Engineer: The target is a Paenibacillus protein containing the translation elongation factor EFTu/EF1A C-terminal domain.

Target: MLLLTASISYENVPFNISVKMRPSIDFGNGFSYSGIITPADKIEMFIMNKWYTVDINMFTVDEEVFGSISEMVKKGCIFKMKAGNNVVGRGRIIDFLFIQ

Starting nanobody, numbered sequentially: QVQLVESGGGVVQTGDSLMLSCTVSGHISGLYLVGWFRQTPRKQREFVAAITSSNGLPIYGNSVKGRFTVSRDNAKNMVYLRMNSLKPEDTAVYFCAVLARRTINLEEIEKAAYWGQGTQVTVSS

The two are predicted to dock like this:
Amino acid sequence: MLLLTASISYENVPFNISVKMRPSIDFGNGFSYSGIITPADKIEMFIMNKWYTVDINMFTVDEEVFGSISEMVKKGCIFKMKAGNNVVGRGRIIDFLFIQ
Amino acid sequence: QVQLVESGGGVVQTGDSLMLSCTVSGHISGLYLVGWFRQTPRKQREFVAAITSSNGLPIYGNSVKGRFTVSRDNAKNMVYLRMNSLKPEDTAVYFCAVLARRTINLEEIEKAAYWGQGTQVTVSS
Repeated sequence: MLLLTASISYENVPFNISVKMRPSIDFGNGFSYSGIITPADKIEMFIMNKWYTVDINMFTVDEEVFGSISEMVKKGCIFKMKAGNNVVGRGRIIDFLFIQ
Repeated sequence: QVQLVESGGGVVQTGDSLMLSCTVSGHISGLYLVGWFRQTPRKQREFVAAITSSNGLPIYGNSVKGRFTVSRDNAKNMVYLRMNSLKPEDTAVYFCAVLARRTINLEEIEKAAYWGQGTQVTVSS
């Protein structure tokens, strides 16, 4: 299980995004991993082009997957957020914790 | 420095409930876990439950899932372990610990950054 604290912004979408939406996270290796996003503040919607501090719980990142992405999961690293094949935002890692 | 103090241990009967408390003093930067571990005389230290520092995500060992609940009160710097439906096999010394490493393996014995001194829980038949 991978837990991130990150700063994220939804971009290139026609509307504001519900906090209940679950994008895929792409660390730059061409694969995407599901994430559950919890904002630090109590909000219902992410406003486009605005930065939010969030937690991202990535339950599908196991020991093998983490081994393949560990170089890209560091403080300050950038990741993409996707809906299907479309890039819908980006984030910057503030901190991480890998629990096995 | 970080200090951990457990309390709330004691002698109870099978089927009883008990709540353990851990006071976490000091400052810890970044993401970490506060974990509960238990030790019996004939076994290695066993993972019981943990809670994350950020969003309070609980994690449970298989032997206690559904019976125990871990929670926290950040205003009081407290982590709690509520133990329901206690069994004689839950008899152990219970330790609070801070796990602040970037990679944590809860199924292997690892040296935590900080440990409490432990509190005895004894469940009578």

Analyst: All structures and binding outcomes here are computed, not measured.

Engineer: The first step is L31R+L57W+I104L+N105S. Binder L31 touches target L3 and D95–L97, L57 meets target M1 and F59, and I104 and N105 contact target Q100. Does this hurt binding?

Analyst: Yes, predicted binding falls sharply. No reliable pose emerges, so contacts cannot explain why.

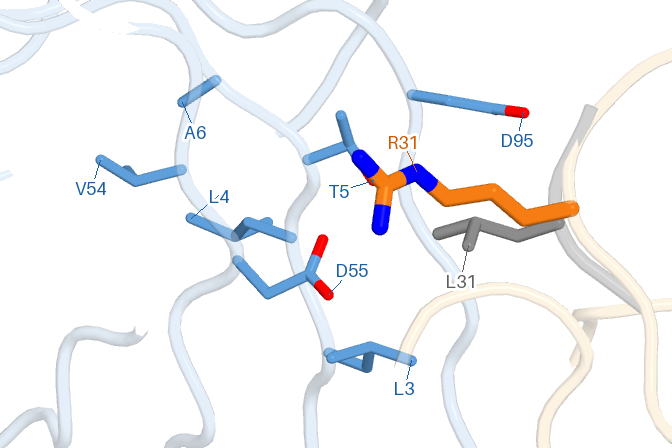
L31R overlaid on the earlier pose near target L3 and D95, with the old side chain gray, the new orange and target residues blue. Dashes in these pictures mark polar contacts in a single prediction; the text counts only contacts that most of the models share.

Engineer: Next is L31M+V34T+T52V+R101N. Like L31, binder T52 touches target L3; R101 grazes target L97, and V34 has no steady contact. Does binding improve or worsen?

Analyst: It is predicted to improve, making this the best design so far. M31 and V52 keep their predecessors' contacts. Binder N55 gains a hydrogen bond to target N57, while S54 loses one to target D55. Valine may suit the nonpolar L3, but no mutation is isolated.

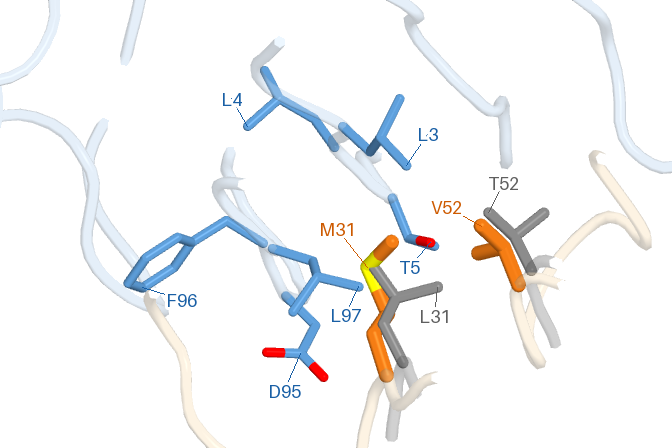
L31M and T52V near target L3 and D95–L97.

Engineer: Binder Y32 grazes target L97, S54 grazes target D55, and L57 rests against target L3 and F59. Would Y32K+S54D+L57W be stronger or weaker?

Analyst: Much weaker, by prediction, with no dependable pose. Aspartate may repel target D55, or tryptophan may not fit.

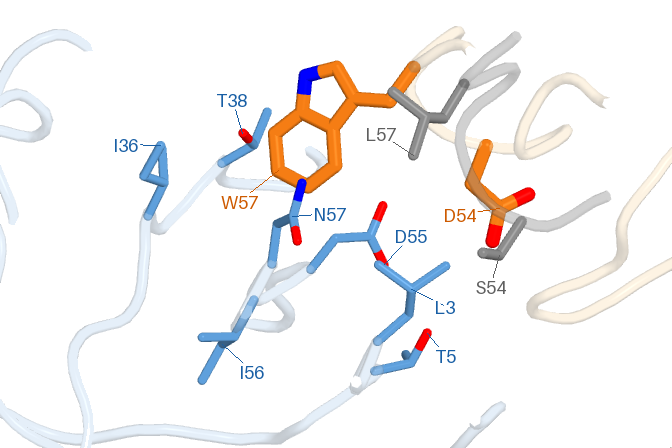
L57W and S54D near target L3, D55 and N57.

Engineer: Should L33I+S54T+N55Q+I59L be avoided? Binder L33 touches target L97 and I99, S54 and N55 sit by target D55, and I59 grazes target M1.

Analyst: Not necessarily; it is predicted to be neutral, though it isn't kept. I33 and Q55 preserve the contacts and L59 settles against target M1, suggesting these similar side chains are tolerated.

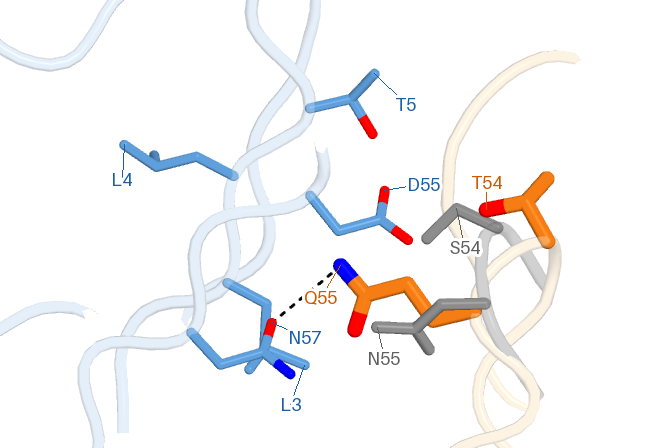
N55Q and S54T near target D55 and N57.

Engineer: Binder M31 lies against target L3 and D95–L97, V52 meets that same L3, and T34 has no steady contact. Does M31K+T34V+V52T hurt binding?

Analyst: No, predicted binding is essentially unchanged, and the best design so far stays. K31 adds a salt bridge to target D55 and a hydrogen bond to target T5, perhaps offset by T52's looser packing.

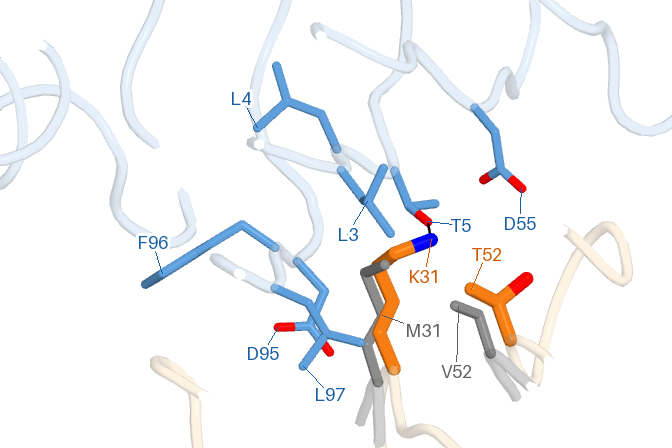
M31K and V52T near target L3, T5 and D55.

Engineer: In CDR3, T103 brushes target F66, F98 and Q100, while A100 and I109 lack steady contacts. Does A100V+T103V+I109V improve or worsen binding?

Analyst: It improves predicted binding, and all three carry forward. Only V103 makes steady contact, against target F66 and F98. Replacing a hydroxyl with a methyl plausibly suits those rings, though the other mutations may contribute.

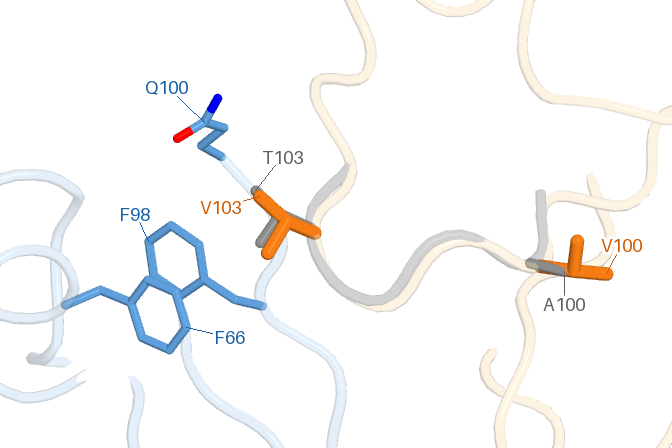
T103V and A100V, with target F66, F98 and Q100.

Engineer: Would S54T+L57F+L106I be stronger or weaker? Binder S54 grazes target D55, L57 meets target L3 and F59, and L106 rests on target I99.

Analyst: Far weaker, the prediction suggests. F57 trades target L3 for M1, and I106 loses its packing against target I99. Leucine's shape may matter at either position.

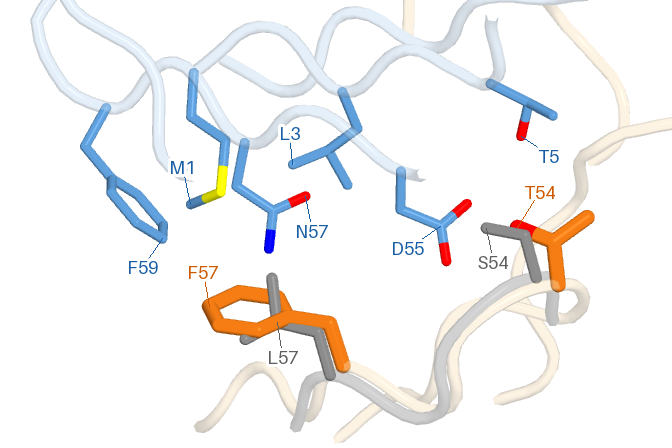
L57F and S54T near target M1, L3 and F59.

Engineer: Binder L33 touches target I99, and V103 through N105 run along target L97, F98 and Q100. Should L33H+V103I+I104L+N105D be avoided?

Analyst: Yes, computed binding drops steeply, leaving no credible pose. Polar histidine beside target I99 is one possible cause.

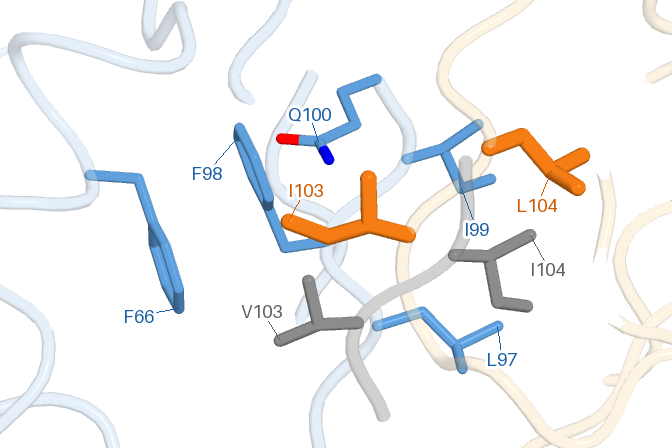
V103I and I104L overlaid on the earlier pose near target F66 and F98.

Engineer: Does Y32T+L33I+S54A+N105K hurt binding? The original residues contact target L97, I99, D55 and Q100 respectively, Y32 and S54 only lightly.

Analyst: Yes, predicted binding suffers badly. T32 loses contact, and although K105 still touches target Q100, binder L106 loses its backbone hydrogen bond there. CDR3's pairing with that strand may be fraying.

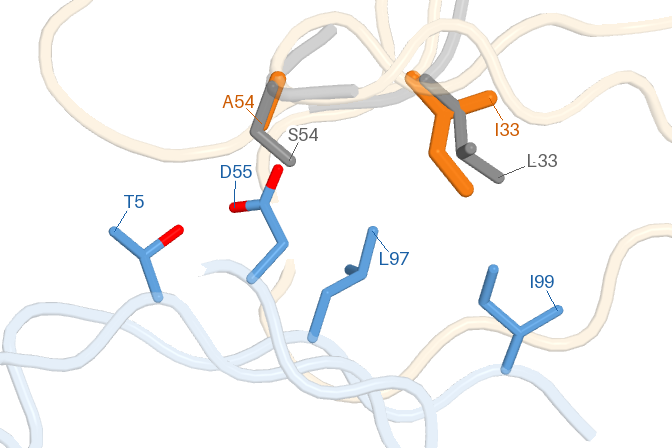
L33I and S54A near target D55, L97 and I99.

Engineer: Binder G30 brushes target D95, V52 meets target L3, and N105 touches target Q100. Does G30L+V52I+N105V improve or worsen binding?

Analyst: It greatly worsens predicted binding. Without a trustworthy pose, crowding at binder position 30 or 52 is only a guess.

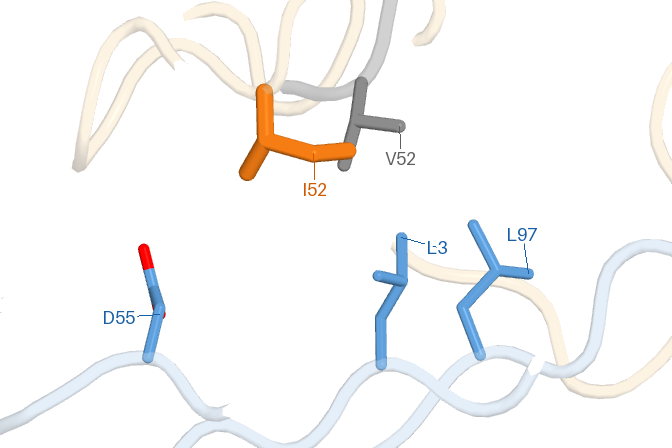
V52I near target L3, D55 and L97.

Engineer: Would I59W+I104L+N105Q be stronger or weaker? Binder I59 grazes target M1 and I99, I104 pairs with the backbone of target F98 and Q100, and N105 touches the latter.

Analyst: Much weaker, as modelled, with no reliable pose. Every variant containing I104L has lacked one, so isoleucine's preference for strands may matter, though that mutation never appears alone.

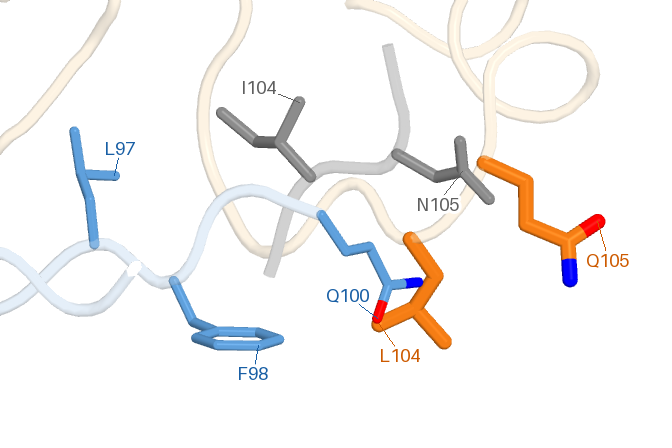
I104L and N105Q overlaid on the earlier pose near target F98 and Q100.

Engineer: Binder R102 forms a salt bridge with target D95, which G30 brushes, and N55 hydrogen-bonds to target N57. Should G30S+N55S+R102E be avoided?

Analyst: Yes, predicted binding drops. The bridge and that hydrogen bond disappear, as does binder L106's backbone bond. Glutamate probably sits poorly beside the negative D95.

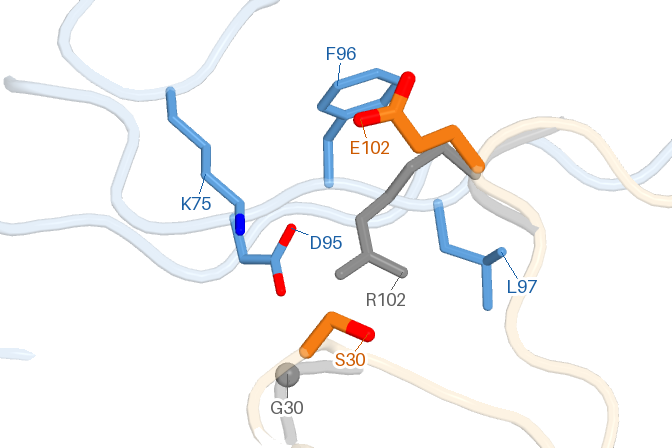
R102E and G30S near target K75 and D95.

Engineer: Binder L33 and L106 both rest on target I99, with N105 against target Q100. Does L33G+N105T+L106I hurt binding?

Analyst: Yes, the predicted loss is large. No convincing pose remains, but glycine may leave target I99 poorly covered.

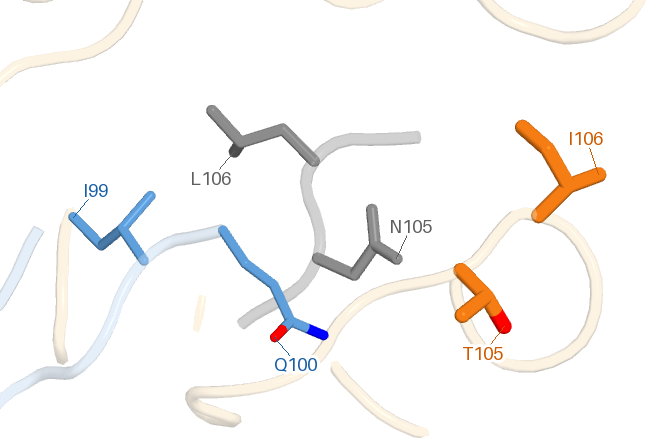
L106I and N105T overlaid on the earlier pose near target I99 and Q100.

Engineer: Does G30P+R102S+L106I improve or worsen binding? Binder G30 and R102 contact target D95, while L106 holds target I99 and Q100.

Analyst: It worsens computed binding severely. S102 cannot form the salt bridge, I106 loses the backbone bond to target Q100, and binder M31 slips off target L97. Each loss could contribute.

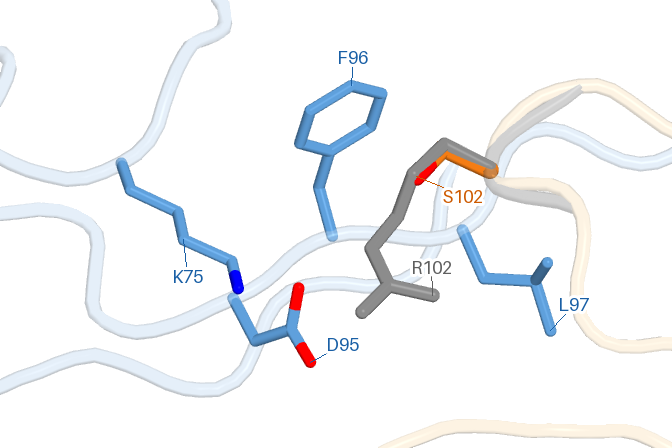
R102S near target D95 and F96.

Engineer: Binder I59 grazes target M1, R102 pairs with target D95, and V103 meets target F66 and F98. Would I59A+R102N+V103Y be stronger or weaker?

Analyst: It is expected to be far weaker. N102 hydrogen-bonds to target D95, Y103 trades target F98 for F96, A59 loses contact, and binder L106 loses its backbone bond. A neutral hydrogen bond may not replace the charge pair.

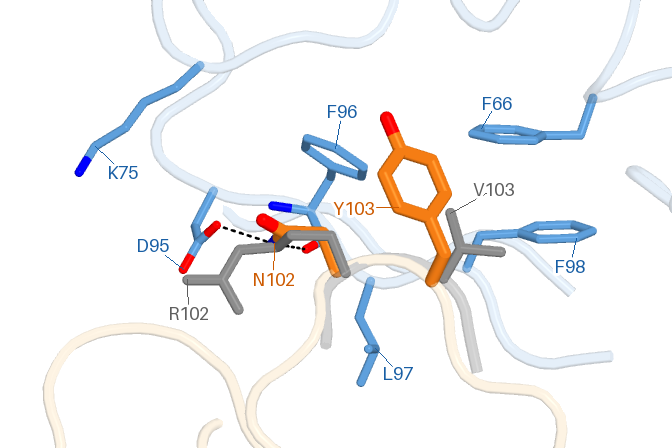
R102N and V103Y near target F66, D95 and F98.

Engineer: Should M31R+V52L+N105D be avoided? Binder M31 spans target L3 and D95–L97, V52 shares that L3, and N105 touches target Q100.

Analyst: Yes, predicted binding plunges. R31 hydrogen-bonds to target T5 but leaves target L3, F96 and L97, and L52 makes only glancing contact. Lost hydrophobic packing is a likely contributor.

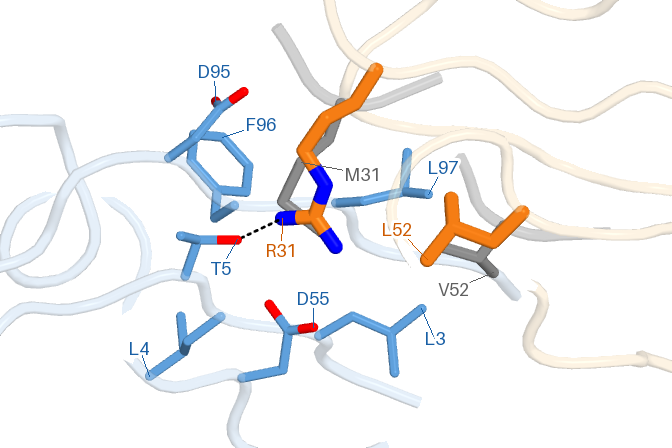
M31R and V52L near target L3, T5 and L97.

Engineer: Binder L33 touches target I99, N101 grazes target L97, and R102 bridges to target D95. Does L33I+N101D+R102L hurt binding?

Analyst: Yes, heavily, according to the prediction. L102 keeps the backbone bond to target F98 but loses the salt bridge. Since L33I appeared in a neutral step, the more negative CDR3 is the likelier cause.

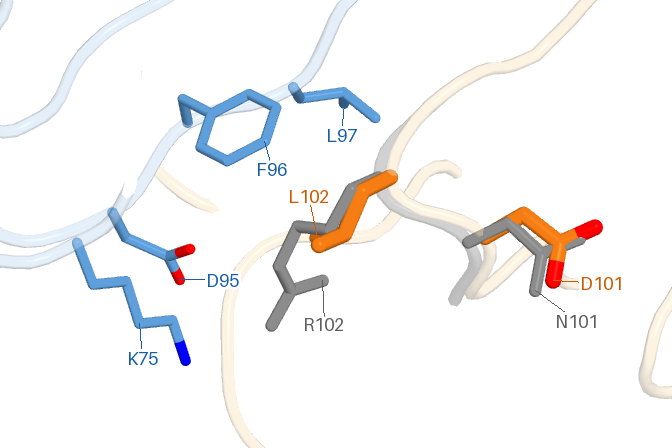
R102L and N101D near target D95–L97.

Engineer: Binder M31 and V52 share target L3, while V109 has no steady contact. Does M31K+V52I+V109I improve or worsen binding?

Analyst: It worsens predicted binding sharply, with no dependable pose. M31K was tolerated in other company, whereas both V52I variants lack a pose, so suspicion falls tentatively on V52I.

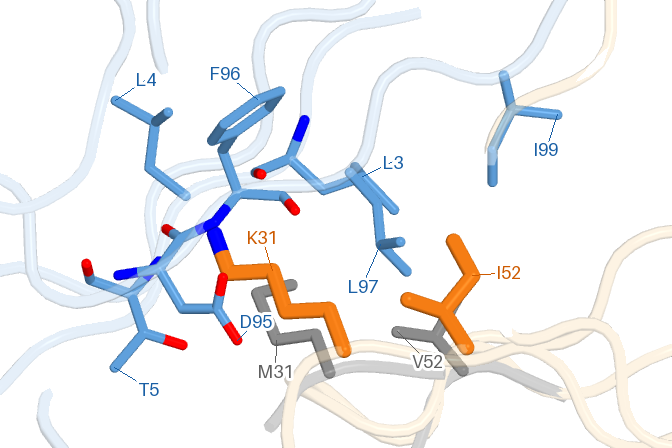
M31K and V52I overlaid on the earlier pose near target L3 and L97.

Engineer: Which design is best overall?

Analyst: The one combining L31M+V34T+T52V+R101N with A100V+T103V+I109V. It is predicted to bind far better than the start, with moderate confidence in its interface.

Final design: QVQLVESGGGVVQTGDSLMLSCTVSGHISGMYLTGWFRQTPRKQREFVAAIVSSNGLPIYGNSVKGRFTVSRDNAKNMVYLRMNSLKPEDTAVYFCAVLVNRVINLEEVEKAAYWGQGTQVTVSS

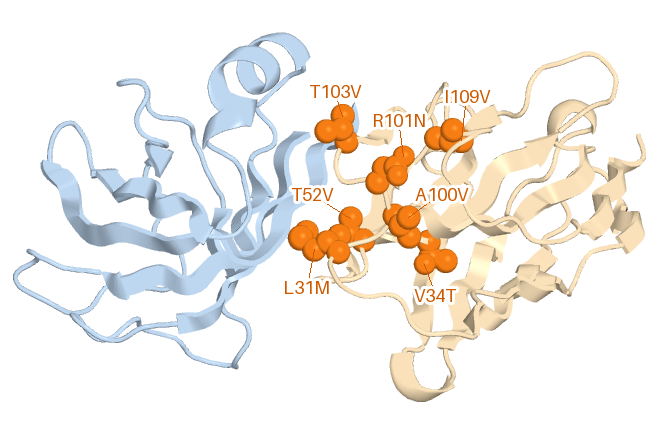
The final complex, with the target pale blue, the binder pale orange and side chains changed from the start as orange spheres.

Engineer: What does this target want from a binder?

Analyst: The predictions favor a CDR3 that pairs its backbone with target F98 and Q100, through binder R102, I104 and L106. They favor a positive side chain at binder 102 for target D95, a compact nonpolar one at 103 for target F66 and F98, and leucines at 33 and 106 against target I99. Nonpolar binder M31, V52 and L57 cover target L3, while an amide at binder 55 reaches target N57.

They disfavor replacing binder R102, enlarging positions 52 or 57, and swapping leucine and isoleucine at 104 or 106. Variants changing binder G30 or N105 also fare poorly. Because mutations always come in groups, each preference remains an inference.